Changing a nanobody against ribosomal protein eL24

The target is large ribosomal subunit protein eL24.

Target sequence: MEKRKCSFCGVAIEQGTGKLYARKDGTVFYFCSSKCQRNLNLGRIPRKVRWTEAGRKARGKAAK

Starting nanobody, numbered sequentially: QVQLVESGGGLVQAGGSLRLSCTASGRTSDLFNMAWFRQAPGKEREFLATVNWFYGDTYYMDSVKGRFTISRDKGKNTVYLQMDSLKPEDTAVYYCTALELSSRYTRYWGQGTQVTVSS

Co-folded model of the target and the binder:
């Protein structure tokens, strides 16, 4: 099974771990931890958060 | 506001392929997911597939897994649906949707594009 990435921070999630939320309306979230879920639920935007892969890319840093 | 424009629909024979495109414009920097739905006459709208806009992860409903492929090109603000091995039951209006985070999960819909698969 292909590895999935956390919808908020972008880290790879080992198969069989993490939380998947898939709804019939096309809303799909996959979280590595409760921290990422809470950040998304609070309305934080991954691109604007310093420690996410999207945030690092937005500031011109490659994912490491 | 995000505007979505679908294209690529048309008439195709069973067993054939089509590639649908959906281009987003407006405030696209905070898009989270893009997805494809379809609605056949007399049926409820059916979710097909979604792609995470930033990270590229995909999710497919079983009804289309293996036949349809969703992808995106962030440089063009475009999501694609490659549809292979088409069957007459795939005949429907196909809709592109986008989920935007900055508006607390606002979902935008395109006008739809008709796909007709003849036997």

All structures here are computed, and every gain or loss in binding is a prediction that no measurement has confirmed.

The first variant is F54Q, in CDR2 of the binder, where Phe54 lies against target Arg47 and Ala54. Predicted binding is essentially unchanged, so the starting design remains the reference, the design to beat. Gln54 only grazes target Ala54, which suggests the ring contributes little.

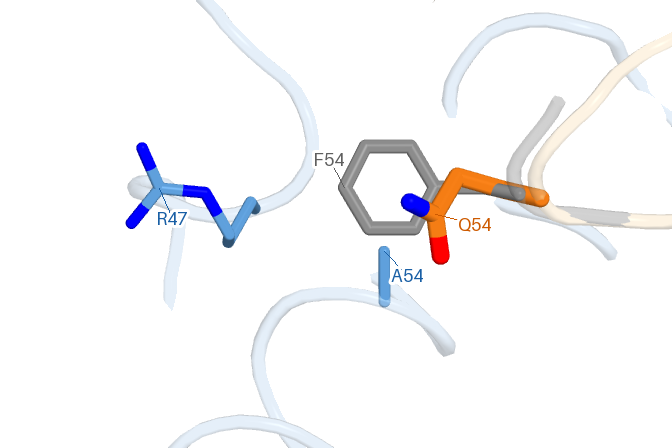
F54Q beside target Arg47 and Ala54, with the old side chain gray, the new one orange and target residues blue. In every panel, a dashed line is a polar contact in that particular model; only those that persist from model to model count as bonds in the text.

Next comes Y55M/Y105F. Binder Tyr55 rests on target Lys5, Ser7 through Gly10, Glu53 and Ala54, and hydrogen-bonds to the backbone of Phe8, Cys9 and Ala54. Tyr105, in CDR3, touches target Phe29 and Leu40 and bonds to the Leu40 backbone. The variant ranks worse, with no reliable pose. Both positions lose a hydroxyl, and either loss could matter.

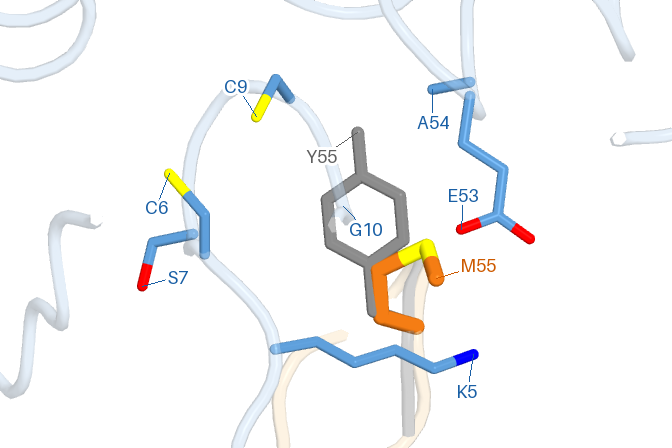
Y55M overlaid on the reference pose, near target Lys5, Cys9, Gly10 and Ala54.

Y105N alone replaces the ring that meets target Phe29 and Leu40. The ranking barely moves. Asn105 makes no lasting contact, so this tyrosine looks dispensable, and suspicion for the previous loss shifts toward binder Tyr55.

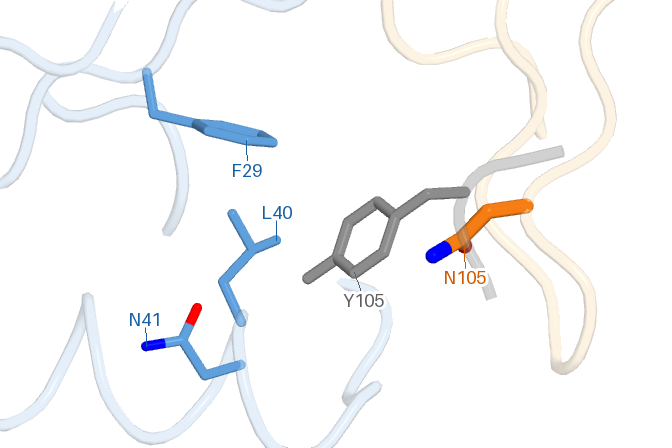
Y105N with target Phe29, Leu40 and Asn41.

D57M/T58D/Y105S pairs another change at 105 with changes in CDR2, where Asp57 touches target Arg4 and bonds to the Lys5 backbone, and the Thr58 backbone bonds to Arg4. Predicted binding holds level. Met57 leans on target Lys5, Asp58 brushes Tyr30, and Ser105 has no stable partner. The original contacts appear replaceable.

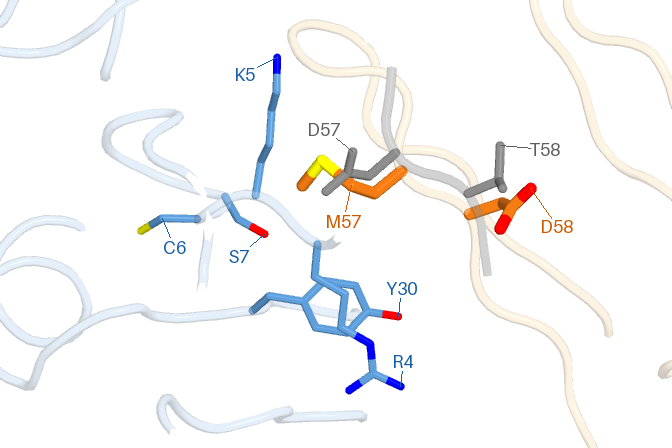
D57M and T58D near target Arg4, Lys5 and Tyr30.

N33T/D57N alters Asn33 in CDR1, which skims target Val28, and removes the charge of Asp57 beside target Arg4 and Lys5. It ranks about even with the reference. The pose is too uncertain to show what either new residue does.

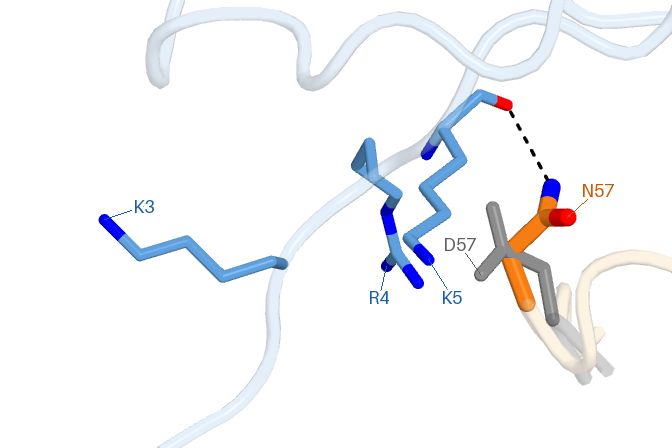
D57N beside target Lys3, Arg4 and Lys5.

S103R changes a CDR3 serine that has no consistent contact with the target. Predicted binding stays where it was. The arginine finds no partner either, which probably explains the indifference.

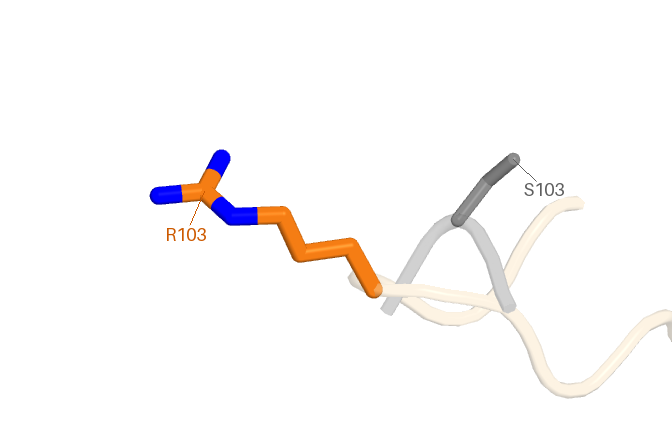
S103R, with no target residue close enough to draw.

In D30G/F32M/Y105F, the binder gives up the Asp30 salt bridge to target Arg47, the Phe32 ring against target Ser7, Phe29 and Leu40, and the Tyr105 hydroxyl. The result is a near tie. Without a trustworthy pose, this is only weak evidence that those contacts are optional.

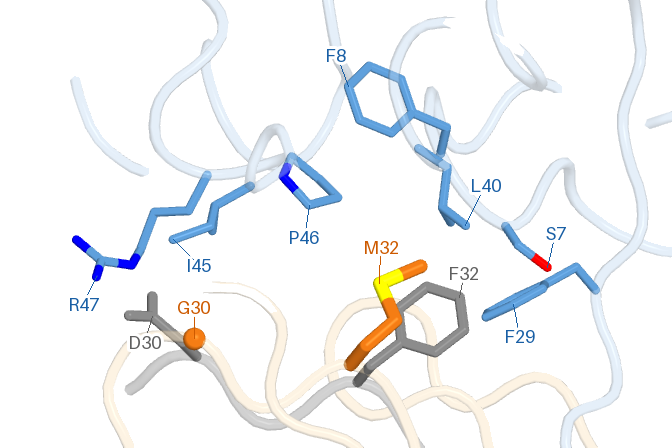
F32M and D30G near target Ser7, Phe29, Leu40 and Arg47.

F54V/D57Q/R107P revisits Phe54 and Asp57 and replaces CDR3 Arg107, which hydrogen-bonds to target Thr27 and the Asp25 backbone. Predicted binding is about the same. Val54 grazes target Pro46 and Ala54, Gln57 keeps the bond to the Lys5 backbone, and Pro107 sits against Asp25. Binder Asn33 gains contact with target Thr27 while Thr58 loses its bond to Arg4, so gains and losses may cancel.

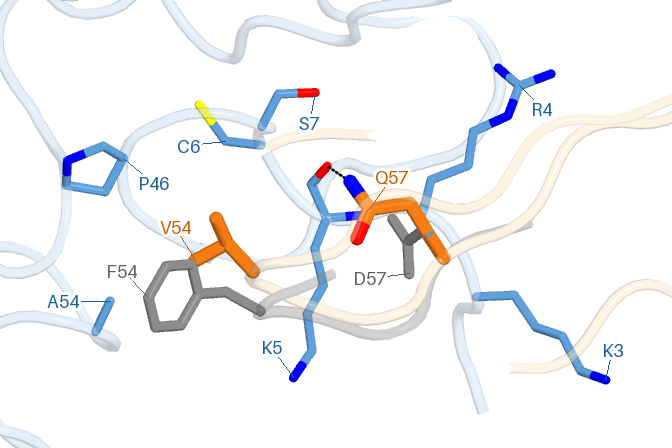
D57Q and F54V near target Arg4, Lys5, Pro46 and Ala54.

F54E/S103R/Y105R puts charges in place of Phe54, by target Arg47 and Ala54, the unengaged Ser103, and Tyr105, by target Phe29 and Leu40. This variant is superior by the score and becomes the reference. Glu54 rests on target Ala54, Arg103 stays free, and Arg105 lightly touches Leu40 and Gly43. These sparse contacts do not explain the gain. An acid may suit the basic target surface near binder position 54, but no change can be credited separately.

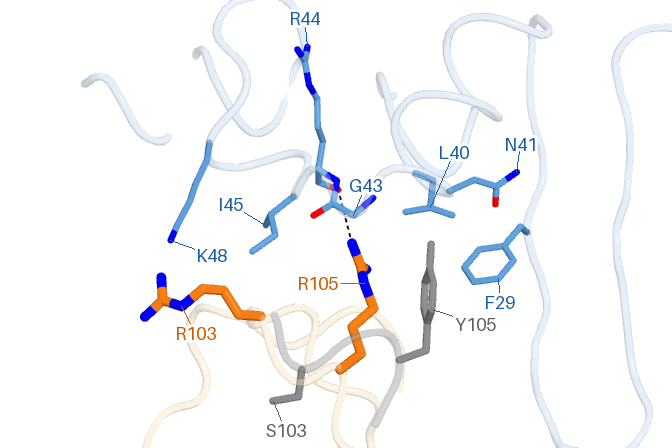
Y105R and S103R near target Phe29, Leu40 and Gly43.

Y55R/D57E replaces Tyr55, still lying along target Ser7 through Gly10, and lengthens Asp57, now salt-bridged to target Arg4 and close to the like-charged Glu2. Predicted binding is sharply reduced, and no dependable pose emerges. Earlier changes at 57 were tolerated, making the lost tyrosine the likelier cause.

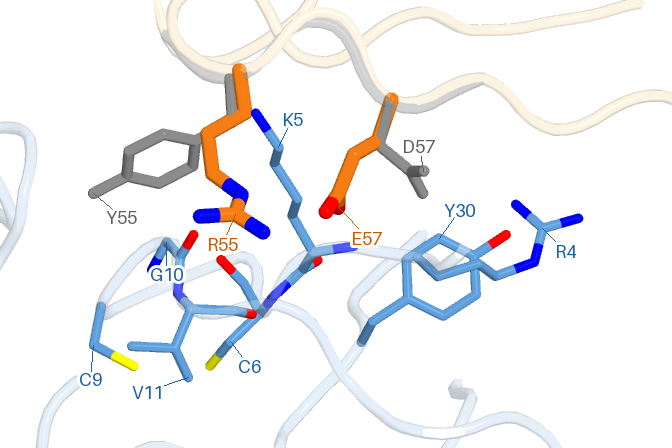
Y55R and D57E overlaid on the reference pose, near target Arg4, Lys5, Cys9 and Gly10.

Y55Q/R103K/R107W changes that same tyrosine, the free Arg103, and Arg107, which now just skims target Asp25 through Thr27. It ranks far worse and cannot be placed with confidence. Glutamine can hydrogen-bond but may lack the flat surface needed against the target loop, though the bulky Trp107 could also be responsible.

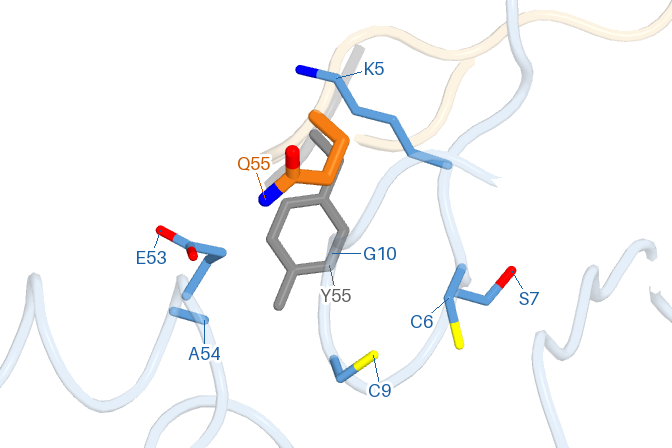
Y55Q overlaid on the reference pose, near target Ser7, Cys9, Gly10 and Ala54.

L99R/S102G works on CDR3, where Leu99 has no persistent contact and Ser102 grazes target Ile45. Predicted binding is improved, and both changes carry into the new reference. Arg99 brushes target Thr27, and Gly102 brushes Gly43 and Ile45. Their neighbors gain more: binder Leu101 meets target Ile45, Arg105 meets Phe29, and Arg107 regains its bond to the Asp25 backbone. Together the changes may let the loop settle more closely.

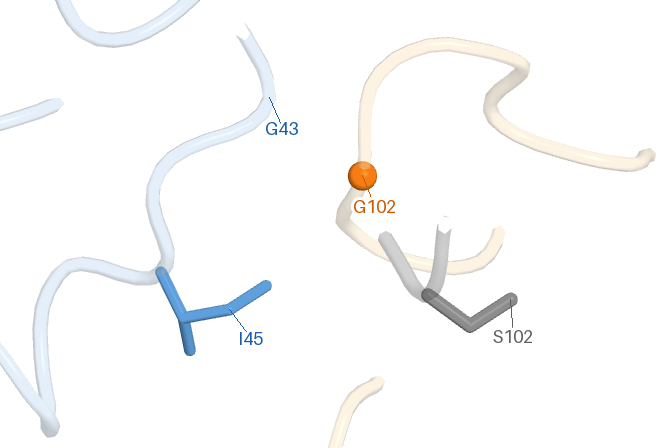
S102G near target Gly43 and Ile45, with the old binder overlaid on the new pose.

T50W/R107Y puts large rings in place of CDR2 Thr50, which contacts target Val28, and Arg107, bonded to the target Asp25 backbone. The variant is much inferior by the score, with no credible pose. Tryptophan may crowd the target strand where threonine fits, although the tyrosine's part cannot be separated.

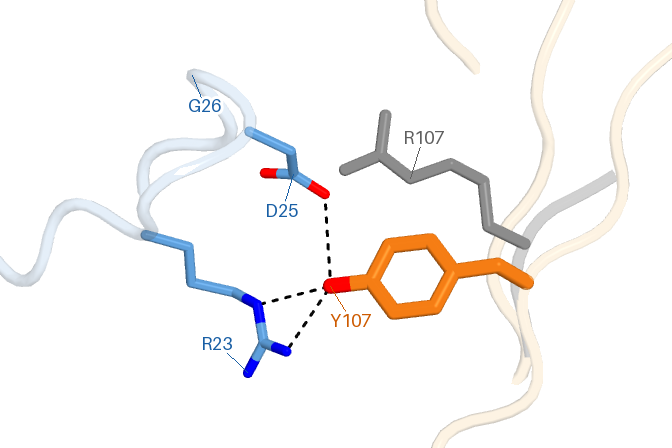
R107Y near target Arg23, Asp25 and Gly26.

Y55A/Y59A/R107L strips the Tyr55 ring from the target's Ser7 to Gly10 loop and the Tyr59 ring from target Ala22 and Val28, and replaces Arg107 beside target Asp25. Predicted binding falls steeply. The pose is unresolved, but losing so much aromatic surface is a plausible cause.

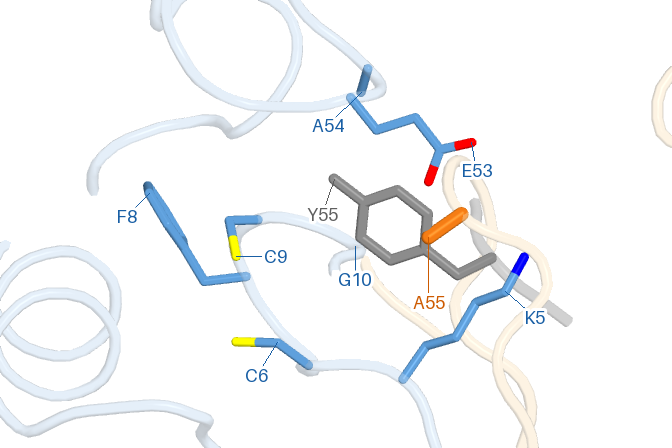
Y55A near target Phe8, Cys9, Gly10 and Ala54.

L101R changes only the CDR3 leucine that nestles against target Ile45 and Pro46. It ranks far below the reference. The binder adopts a different pose, with Arg101 against target Glu2. A positive charge probably suits the original site poorly, since that nonpolar patch is flanked by target arginines.

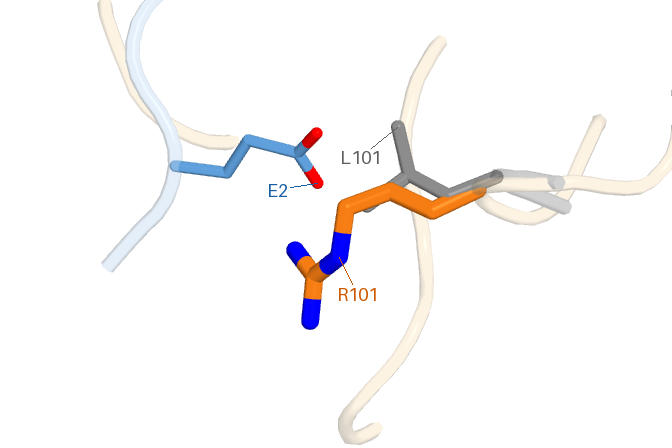
L101R near target Glu2, with the old binder overlaid on the new pose.

R107Q tests Arg107 and its bond to the target Asp25 backbone in isolation. Predicted binding is effectively unchanged. Gln107 only brushes Asp25, and binder Phe32 slips off target Leu40. The arginine seems unnecessary, so its removal alone is unlikely to explain the earlier drops.

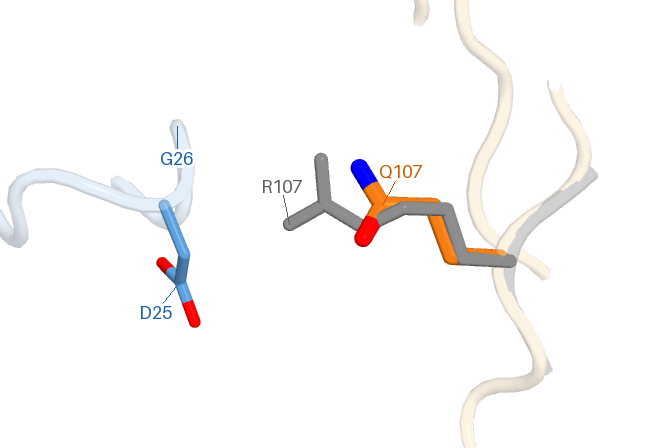
Target Asp25 and Gly26 beside R107Q.

D57G removes a side chain that touches target Arg4, Lys5 and Tyr30 and bonds to the Lys5 backbone. The variant ranks better and takes over as the reference. Gly57 itself hardly touches the target, but the binder's Tyr55 backbone now bonds to target Lys5, and Thr58 bonds to the target Lys3 backbone through both its backbone and side chain. Glycine likely gives the chains room or flexibility to pair up, which the larger replacements at 57 would not offer.

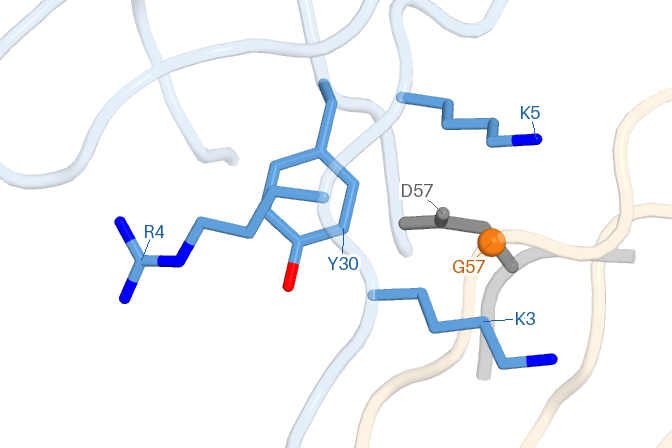
D57G with target Lys3, Arg4, Lys5 and Tyr30.

F32K/R105W/R107K replaces Phe32, against target Ser7, Phe29 and Leu40, Arg105, which touches target Phe29 and bonds to the Leu40 backbone, and Arg107 by target Asp25. Predicted binding is greatly reduced, and the pose is uncertain. Methionine at 32 was tolerated, so a charge on this greasy patch may be the trouble, though Trp105 could also crowd it.

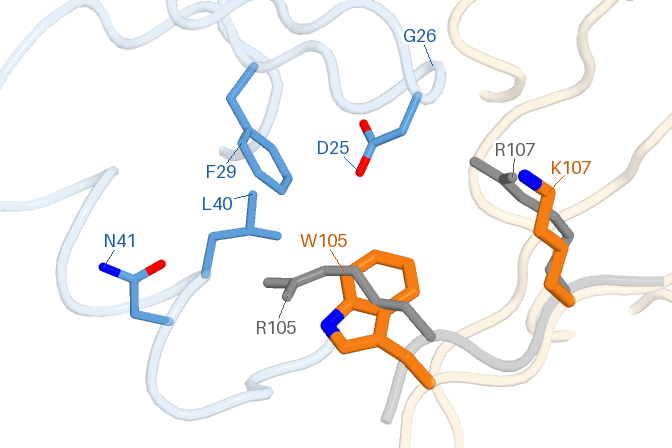
R105W and R107K overlaid on the reference pose, near target Asp25, Phe29 and Leu40.

Y55N/G102L/R103V changes Tyr55 on its target loop, Gly102 near target Gly43 and Ile45, and Arg103, which now rests on target Leu42 and Gly43. By the score it is far inferior. Asn55 holds target Lys5 and bonds to the Cys6 backbone but loses the tyrosine's other contacts. Leu102 meets target Gly43, Val103 is unengaged, and binder Phe32 leaves target Ser7 and Leu40. The shrunken footprint at 55 likely contributes, perhaps along with a stiffer CDR3.

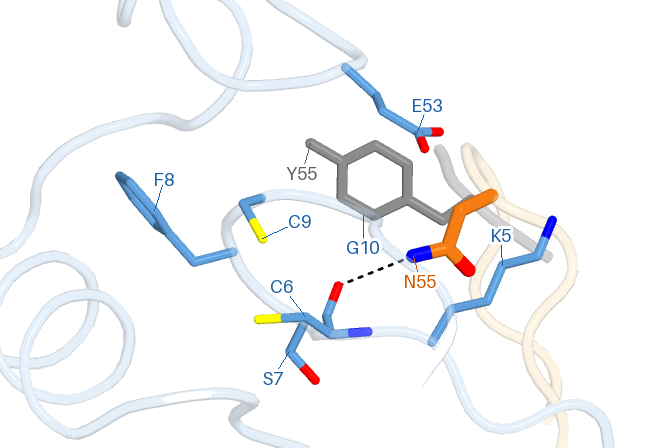
Y55N near target Lys5, Cys6, Phe8 and Gly10.

The best design overall is the D57G variant, carrying F54E/D57G/L99R/S102G/S103R/Y105R. It ranks far better than the start, and its predicted interface is moderately confident.

Final sequence: QVQLVESGGGLVQAGGSLRLSCTASGRTSDLFNMAWFRQAPGKEREFLATVNWEYGGTYYMDSVKGRFTISRDKGKNTVYLQMDSLKPEDTAVYYCTARELGRRRTRYWGQGTQVTVSS

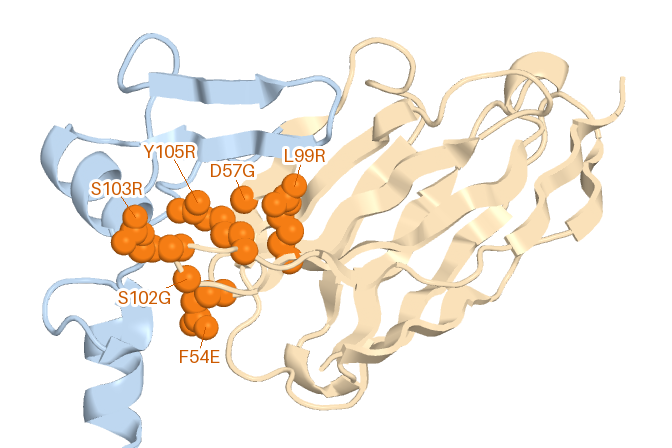
The final complex, with the target pale blue, the binder pale orange and changed side chains as orange spheres.

The predictions favor keeping binder Tyr55, its ring against target Ser7 through Gly10 and its hydroxyl bonded to the target backbone. Every variant that replaces it ranks worse, although none changes it alone. They also favor nonpolar side chains on the target's nonpolar patches: Leu101 on Ile45 and Pro46 and, less certainly, Phe32 on Phe29 and Leu40, with Tyr59 and a compact Thr50 by Val28.

Glycine is favored at binder position 57, where it accompanies backbone pairing with target Lys3 through Lys5. Gly102 and Arg99 are supported only as a pair, and Glu54, Arg103 and Arg105 only as a group. In the final model, Glu54 forms a salt bridge with target Lys57, Arg103 lies on target Leu42 and Gly43, and Arg105 bonds to the target Leu40 backbone.

Binder positions 54, 105 and 107 accept several side chains without a predicted penalty. The clearest things to avoid are arginine at 101 and the loss of Tyr55. Lysine at 32 and bulky rings at 50 or 107 also deserve caution, though they appear only alongside other changes.